# Editing a nanobody against a macrophage migration inhibitory factor homolog

Our target was a plant homolog of macrophage migration inhibitory factor. The site lay across two helices, where a patch of alanines and other nonpolar residues was bordered by charged side chains.

The target sequence: MPCLNISTNVNLDAVDISSLHSDATAAVAALLRRPEAHVMVVLKGSVSITFGGSADPAAHAELMSVGGFSPDVNQRLSAAIAAILEAKLSVPKHRFILKFYDVKGSDCGWNGSTC

The starting binder, a 125-residue nanobody: QVQLVETGGGLVQAGGSLRLSCAASGRSISEYNIAWFRQAPGTEREFVALIDRDGDTDYADSVKGRFVISRDNDKNMAYLQMNSLKSEDTAIYYCGAFIAYFDPDELRDPDVLYWGQGTQVTVSS

Computed backbone of the complex, before any changes:
Amino acid sequence: MPCLNISTNVNLDAVDISSLHSDATAAVAALLRRPEAHVMVVLKGSVSITFGGSADPAAHAELMSVGGFSPDVNQRLSAAIAAILEAKLSVPKHRFILKFYDVKGSDCGWNGSTC
Amino acid sequence: QVQLVETGGGLVQAGGSLRLSCAASGRSISEYNIAWFRQAPGTEREFVALIDRDGDTDYADSVKGRFVISRDNDKNMAYLQMNSLKSEDTAIYYCGAFIAYFDPDELRDPDVLYWGQGTQVTVSS
């Protein structure tokens, strides 16, 4: 059950939220080899962020998954998600930070149980 | 939400030509880079050609000089012109939409966000 949690200082009122959710879901599902129906994407806009002392467009994300991570997969996930945020939010790739959380199934709750 | 449909496959004699089309719906193809992959029976899907959002192209060594990828954003279409076809070009051809880019030899199946259903190309001798 992958979960991608994105926070950005970009205001989302004029953004095509649906296409961002769709592209991010597709990227996570493909690279982690999971059904799209099992991918969650959380998007928070207008969050206060500075990076290098600047309030220019930036984003921070956390991707949690029960397995599926490797150096190669993580590099591809980082590239895919950065490209989506650049295309949809105009966040430059160098102002985006992504953290990976590899969790045990027993540490992931879903459907009233654990994964 | 992006649906891709390939057409133009069929049976052709070696040395012949075919033009594959990839029709997109649901969103504008201009949002994506487009690639063609192919898969012969008993093999992994392999990269054939790509065209990025800016129109820059790249090709697998096995098809350079014979295949030409193009896109028409106004018609929401991408194309693969295949010339000088060989029996080893026999495969199911898939178009895919992707957004991130690595070096040309690094593009792999999981980098593709949306796939078409495929179209069969058979090259007879």
């Amino acid at each position: 059950m992958p979960c991608l949690n994105i926070s950005t200082n970009v205001n989302l009122d004029a953004v095509d939220i649906s296409s961002l959710h769709s592209d991010a879901t597709a990227a996570v599902a493909a690279l982690l080899r999971r059904p799209e129906a099992h991918v969650m994407v959380v998007l928070k806009g207008s969050v206060s962020i500075t990076f290098g002392g600047s309030a220019d467009p930036a984003a921070h994300a956390e991707l949690m998954s029960v397995g599926g991570f490797s150096p190669d997969v993580n590099q591809r996930l980082s590239a895919a998600i950065a490209a989506i945020l650049e295309a949809k939010l105009s966040v430059p790739k160098h102002r985006f930070i992504l953290k990976f959380y590899d969790v045990k199934g027993s540490d992931c709750g879903w459907n009233g149980s654990t994964c | 939400q992006v649906q891709l449909v390939e057409t133009g496959g069929g049976l052709v004699q070696a040395g012949g030509s075919l033009r594959l089309s990839c029709a997109a719906s649901g969103r504008s193809i201009s949002e994506y880079n487009i690639a063609w992959f192919r898969q012969a029976p008993g093999t992994e899907r392999e990269f054939v050609a790509l065209i990025d959002r800016d129109g820059d192209t790249d090709y697998a060594d096995s098809v350079k000089g014979r295949f030409v990828i193009s896109r028409d954003n106004d018609k929401n279409m991408a194309y693969l012109q295949m010339n000088s076809l060989k029996s080893e070009d026999t495969a199911i051809y898939y178009c895919g939409a992707f957004i991130a880019y690595f070096d040309p030899d690094e593009l792999r199946d999981p980098d593709v966000l949306y796939w078409g259903q495929g179209t069969q190309v058979t090259v007879s001798s």

Numbering runs sequentially along each chain and follows no antibody scheme. Every structure and binding effect here came from computation, with nothing measured. A script chose the edits, applying each step to the running best.

## Step 1: D54G and L113I

My guess from the predictions was that D54G with L113I weakened binding. Binder position 54 had no lasting target contact either way. In the CDR3 loop, Ile113 rested against the target's Asp23, Ala26 and Ala27, as leucine had, but neighbouring Tyr114 lost a hydrogen bond to target Ser22. Isoleucine's shape may have mattered, though neither edit was isolated. The start remained the running best.

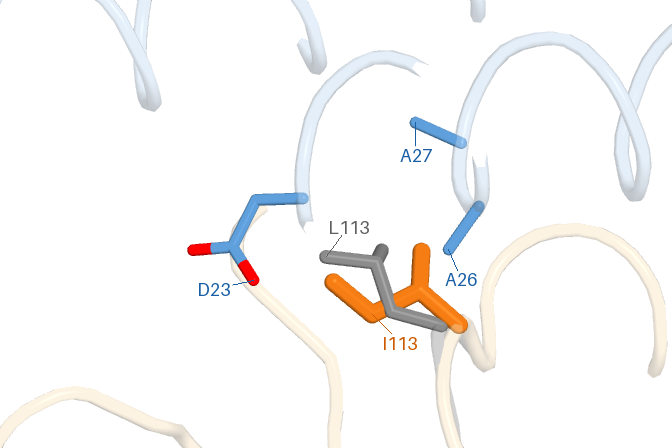
L113I beside target Asp23, Ala26 and Ala27, with the old side chain gray, the new one orange and target residues blue. Dashes in these pictures mark polar contacts in a single prediction; the description keeps to bonds found in a majority of the models.

## Step 2: R108T and P110G

With R108T and P110G, the modelled interaction was essentially undisturbed. In CDR3, Arg108 gave up its salt bridge to target Asp72 and its packing against Arg76, while Gly110 only grazed the target Leu31 that proline had leaned on. Binder Asp109 gained a salt bridge to target Arg33, which perhaps compensated. Neither edit was kept.

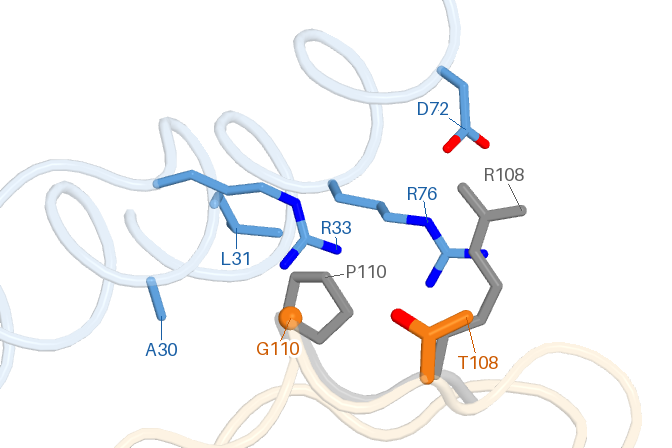
R108T and P110G with target Ala30, Leu31, Arg33, Asp72 and Arg76.

## Step 3: P104A

When P104A was applied to the binder, predicted binding went up. Neither proline nor alanine at this CDR3 position held a target contact, so direct contacts offered no explanation. Proline restricts the backbone, and removing it may have let the loop settle differently. This variant became the running best.

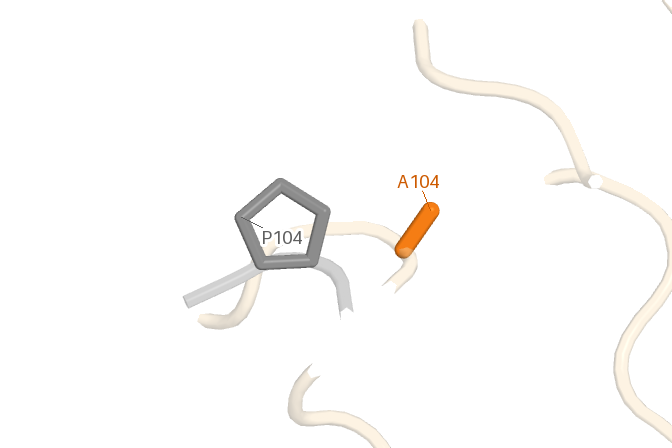
P104A, with no target residue near enough to be drawn.

## Step 4: R108S

Binding-wise, the R108S variant was predicted to be impaired. In the running best, binder Arg108 no longer bridged to target Asp72 but still lay against Arg76. Arginines can stack despite their shared charge, and the short serine hardly reached Arg76, so lost packing was a plausible cause. The edit was dropped.

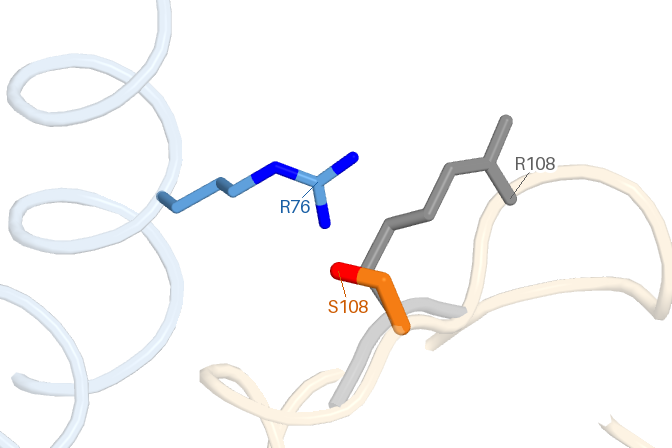
R108S beside target Arg76.

## Step 5: L113V

Introducing L113V into the binder decreased its computed affinity for the target. Valine kept target Ala26 and Ala27 but lost Asp23, which binder Ile99 now touched. Binder Tyr114 also lost hydrogen bonds to target Ser22 and the Asp23 backbone. Valine and isoleucine both branch next to the backbone, a shape that may have unsettled this neighbour. Leucine stayed.

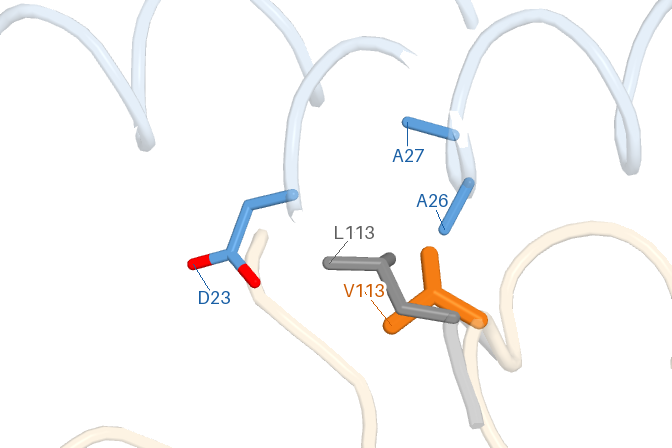
L113V with target Asp23, Ala26 and Ala27.

## Step 6: R27W and V112K

Per the model, binding after R27W and V112K moved sharply downward relative to the running best. Beforehand, Arg27 in CDR1 had leaned on target Ser19, and Val112 in CDR3 had brushed target Ala30. The variant could not be placed reliably, so I could blame neither the bulky ring nor the new lysine. Both were discarded.

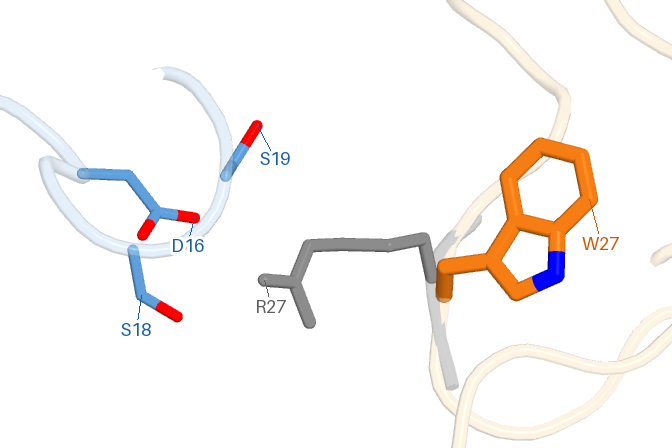
R27W laid onto the earlier design's pose, near target Asp16, Ser18 and Ser19.

## Step 7: R108G

My reading of the prediction was that R108G weakened binding greatly. Glycine lost the contact with target Arg76 entirely. Binder Phe102 now pressed against that arginine, and binder Glu31 gained a hydrogen bond to target Ser19, evidently without making up the difference. Glycine may have fared worse than serine because it also loosened the loop. Arg108 was retained.

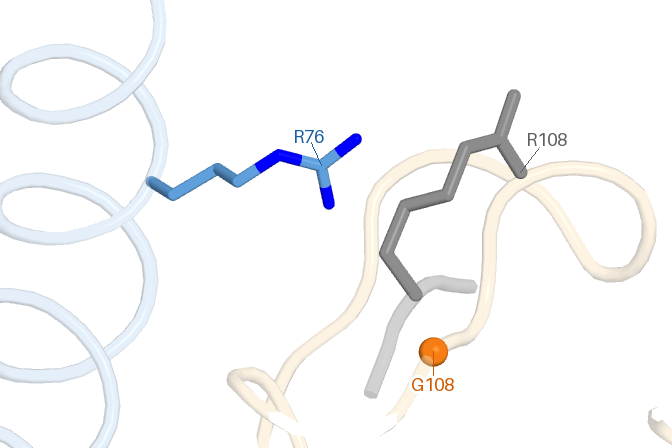
R108G beside target Arg76.

## Step 8: I99R

Due to I99R, the predicted interaction was severely undermined. Ile99 in CDR3 had sat against the target's nonpolar Ala83 and Ile84. With arginine, no trustworthy pose emerged. A long, charged side chain probably suited that patch poorly, though there were no new contacts to check this against. The edit was rejected.

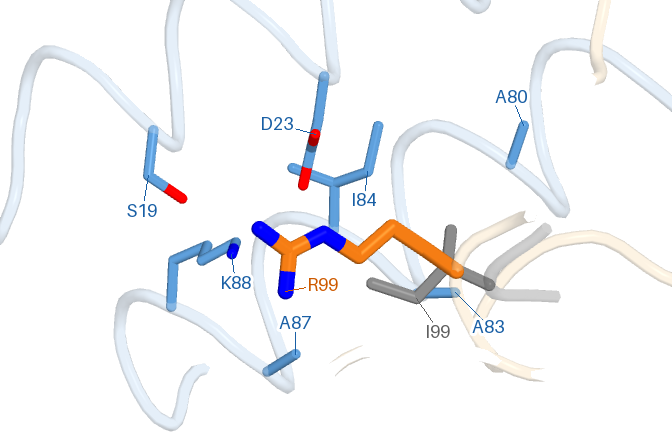
I99R laid onto the earlier design's pose, among target residues including Asp23, Ala83, Ile84 and Lys88.

## Step 9: R53L and F102Y

When R53L and F102Y were applied, computed binding stayed about flat. In CDR2, Arg53 had only skimmed target Ala87, and leucine made no lasting contact. In CDR3, Phe102 had grazed target Arg76, and tyrosine grazed both Arg76 and Ala79. Such marginal contacts seemed consistent with the outcome, and the running best stood.

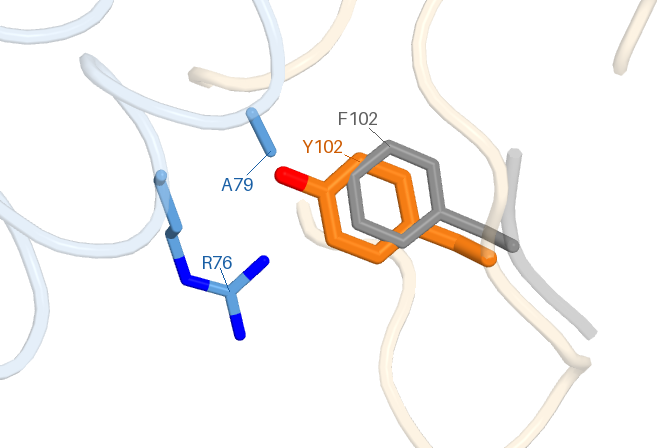
F102Y with target Arg76 and Ala79.

## Step 10: L113W

Binding-wise, the L113W variant was heavily impaired in the model. Tryptophan kept leucine's partners and reached further, to target Ala80 and Ile84. Meanwhile, binder Ile99 lost target Ile84, binder Ala100 lost target Ala79, and binder Tyr114 lost a hydrogen bond to target Ser22. The large ring apparently gained its contacts by displacing others. It was not kept.

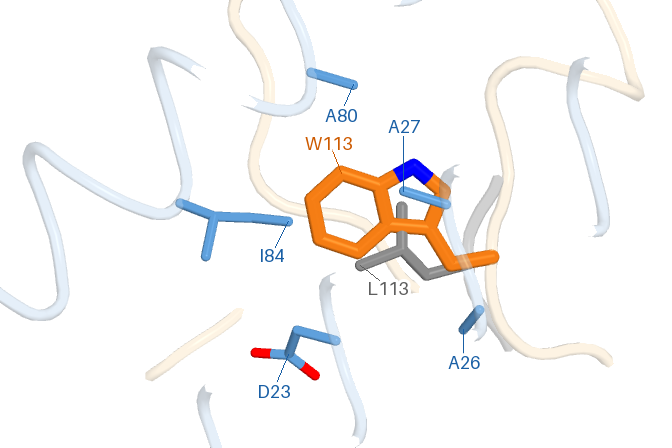
L113W with target Asp23, Ala26, Ala27, Ala80 and Ile84.

## Step 11: D111Q and L113V

Introducing D111Q and L113V greatly decreased the binder's predicted affinity. Asp111 in CDR3 had lain against target Arg76 and formed a salt bridge with it, which neutral glutamine cannot do. Binder Leu113 had covered target Asp23, Ala26 and Ala27. The variant had no dependable pose, but L113V alone had been less damaging, suggesting that D111Q added to the harm. Both were dropped.

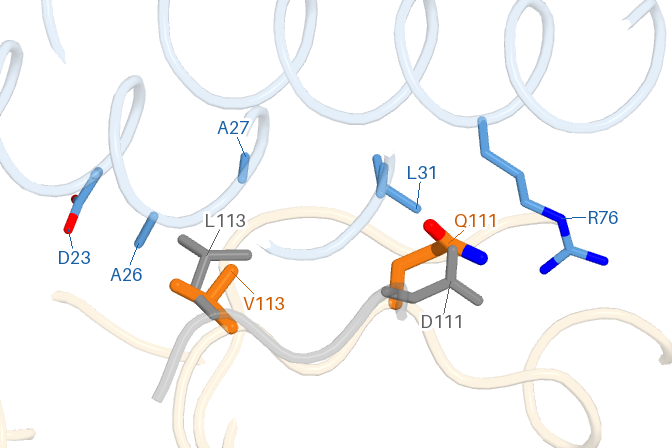
D111Q and L113V with target Asp23, Ala26, Ala27, Leu31 and Arg76.

## Step 12: F102S

Per the model, binding after F102S moved downward from the running best. The binder's phenylalanine had brushed target Arg76, whereas serine settled against Gln75. Binder Arg108 regained its bridge to target Asp72. Binder Asp105 bridged to target Arg76 but also approached the like-charged Asp72, and binder Ala100 lost target Ala79. This rearrangement seemingly cost more than its salt bridges repaid, and the edit was set aside.

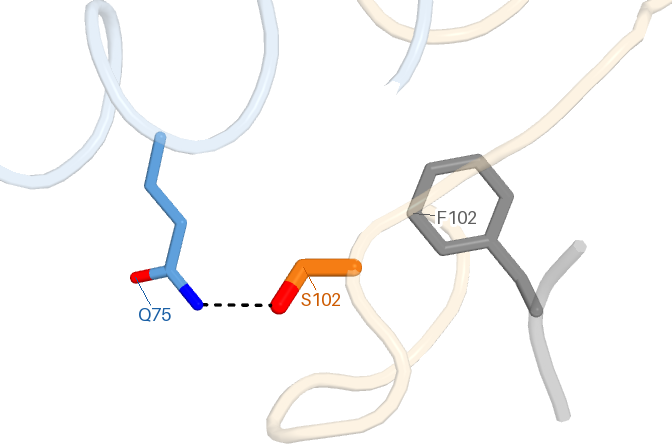
F102S near target Gln75, with the old binder laid onto the new pose.

## Step 13: F102Y and P110S

My guess, going by the model, was that F102Y with P110S strengthened binding. Binder Tyr102 added a faint touch on target Ala79 to that on Arg76. Ser110 exchanged proline's packing against target Leu31 for glancing contact with Ala30 and Leu31. Binder Arg108 recovered its salt bridge to target Asp72, perhaps as the loop adjusted. Neither edit was tested alone, so they shared the credit, and both entered the running best.

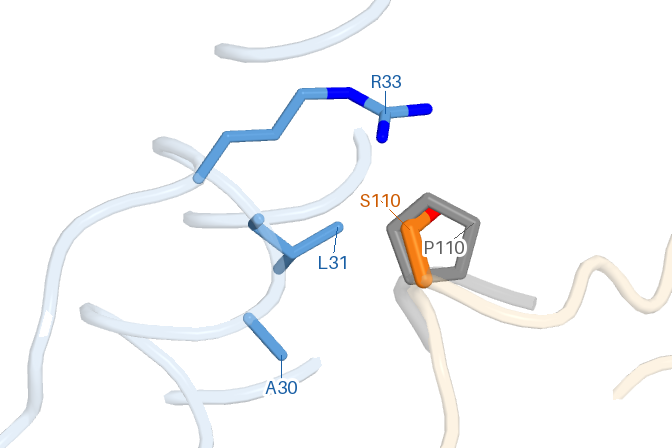
P110S with target Ala30, Leu31 and Arg33.

## Step 14: R108Y and D111Y

Due to R108Y and D111Y, the computed interaction was badly undermined. The salt bridges to target Asp72 and Arg76 both vanished. Binder Tyr108 found no stable partner, while Tyr111 lay against target Arg76 and Ala80. Binder Ala100 lost target Ala79, and the binder's Glu106 backbone lost its hydrogen bond to Arg76. New hydrogen bonds elsewhere apparently could not replace the paired charges. Neither edit was carried forward.

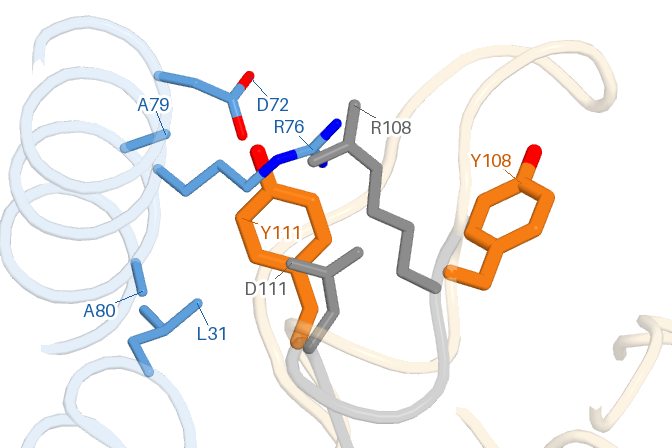
R108Y and D111Y with target Leu31, Asp72, Arg76, Ala79 and Ala80.

## Step 15: A100W and R108K

When A100W and R108K were applied, predicted binding went down steeply. In CDR3, Trp100 kept alanine's contact with target Ala79 and added Ala83, while Lys108 reproduced arginine's contacts with target Asp72 and Arg76. Binder Asp111 stopped packing against Arg76, and binder Glu31 gained a hydrogen bond to target Ser19. Crowding by tryptophan was possible, but the contacts hardly explained so large a fall. The pair was rejected.

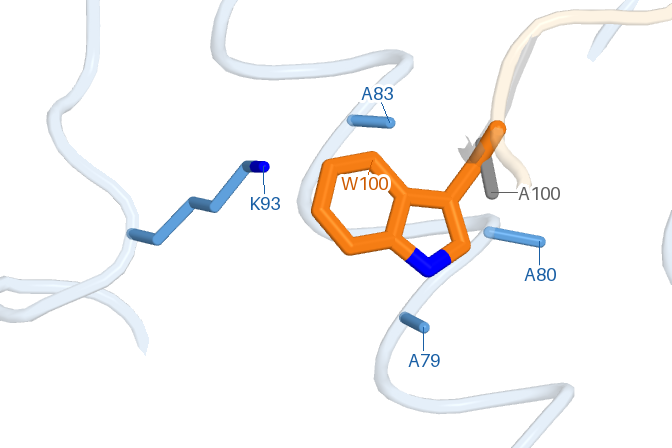
A100W with target Ala79, Ala80, Ala83 and Lys93.

## Step 16: I99V and Y101K

Binding-wise, the variant with I99V and Y101K was predicted to be improved. In the running best, Ile99 touched target Asp23, Ala83 and Ile84. Valine traded the charged Asp23 for Ala80, plausibly a better match for a nonpolar side chain. Binder position 101 had no lasting target contact as tyrosine or lysine, although an indirect contribution remained possible. Both edits joined the running best.

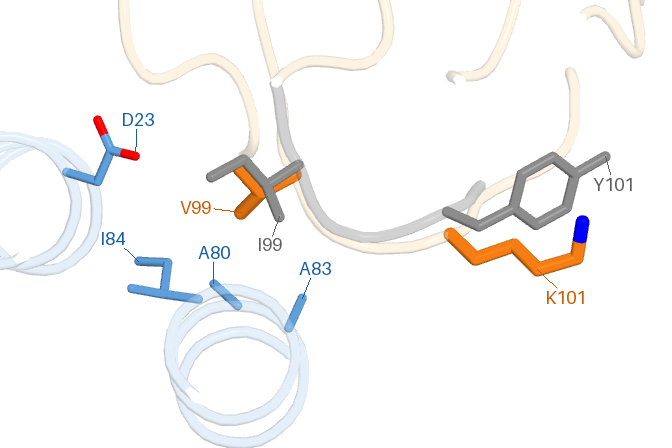
I99V and Y101K with target Asp23, Ala80, Ala83 and Ile84.

## Step 17: R27N and Y102W

Introducing R27N and Y102W sharply decreased the binder's modelled affinity. Here, binder Arg27 had rested on target Ser19 and formed a salt bridge with Asp23, and the shorter, neutral asparagine scarcely reached either. Binder Trp102 pressed against target Gln75 and Ala79, replacing tyrosine's light contacts. The lost bridge was a plausible cause, but the larger ring could also have contributed. Neither edit was kept.

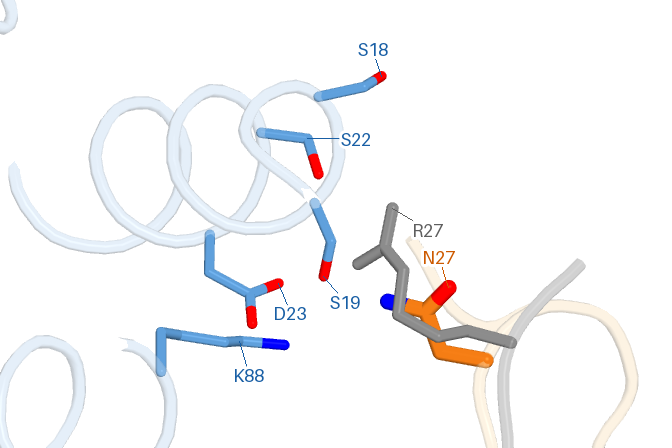
R27N with target Ser18, Ser19, Ser22, Asp23 and Lys88.

## The overall best: I99V, Y101K, F102Y, P104A and P110S

The design from step 16 was the overall best. It was predicted to bind far better than the start, and its interface was modelled with confidence.

Its sequence: QVQLVETGGGLVQAGGSLRLSCAASGRSISEYNIAWFRQAPGTEREFVALIDRDGDTDYADSVKGRFVISRDNDKNMAYLQMNSLKSEDTAIYYCGAFVAKYDADELRDSDVLYWGQGTQVTVSS

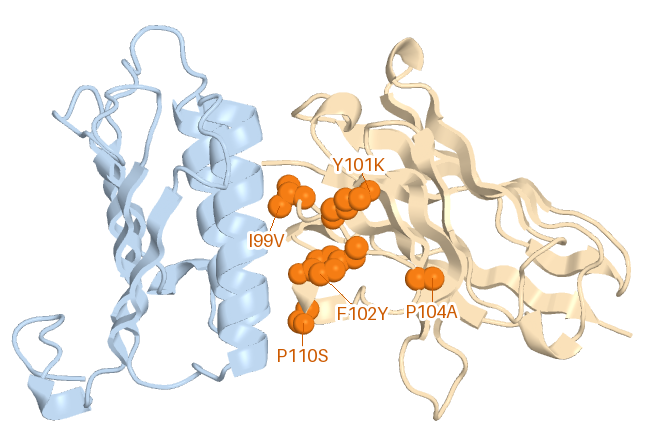
The whole final complex, with the target pale blue, the binder pale orange and the side chains that differ from the start as orange spheres.

## What this target wants from a binder

So what did the predictions favor? At the centre, they favored modest nonpolar side chains in CDR3: Val99 against target Ala80, Ala83 and Ile84, Ala100 against target Ala79, and Leu113 across target Asp23, Ala26 and Ala27. Beside these, binder Tyr114 hydrogen-bonded to target Ser22 and Asp23, and binder Tyr32 to Asp23, though neither tyrosine was edited.

Around that centre, they favored complementary charges. Binder Arg27 paired with target Asp23, binder Asp111 with target Arg76, and binder Arg108 with target Asp72 while also lying against Arg76. The binder's Glu31 bridged to target Lys88 and its Glu106 backbone bonded to Arg76, both untested. At the fringe of the interface, the favored designs had small residues replacing prolines 104 and 110 and kept an aromatic ring at 102.

The predictions argued against arginine at binder position 99, serine at 102, and valine or tryptophan at 113. They also disfavored shrinking Arg108, which was tolerated only in a paired edit that brought a new salt bridge. With less certainty, since the edits came in pairs, they warned against bulk at 100 and against removing the charges at 27 and 111.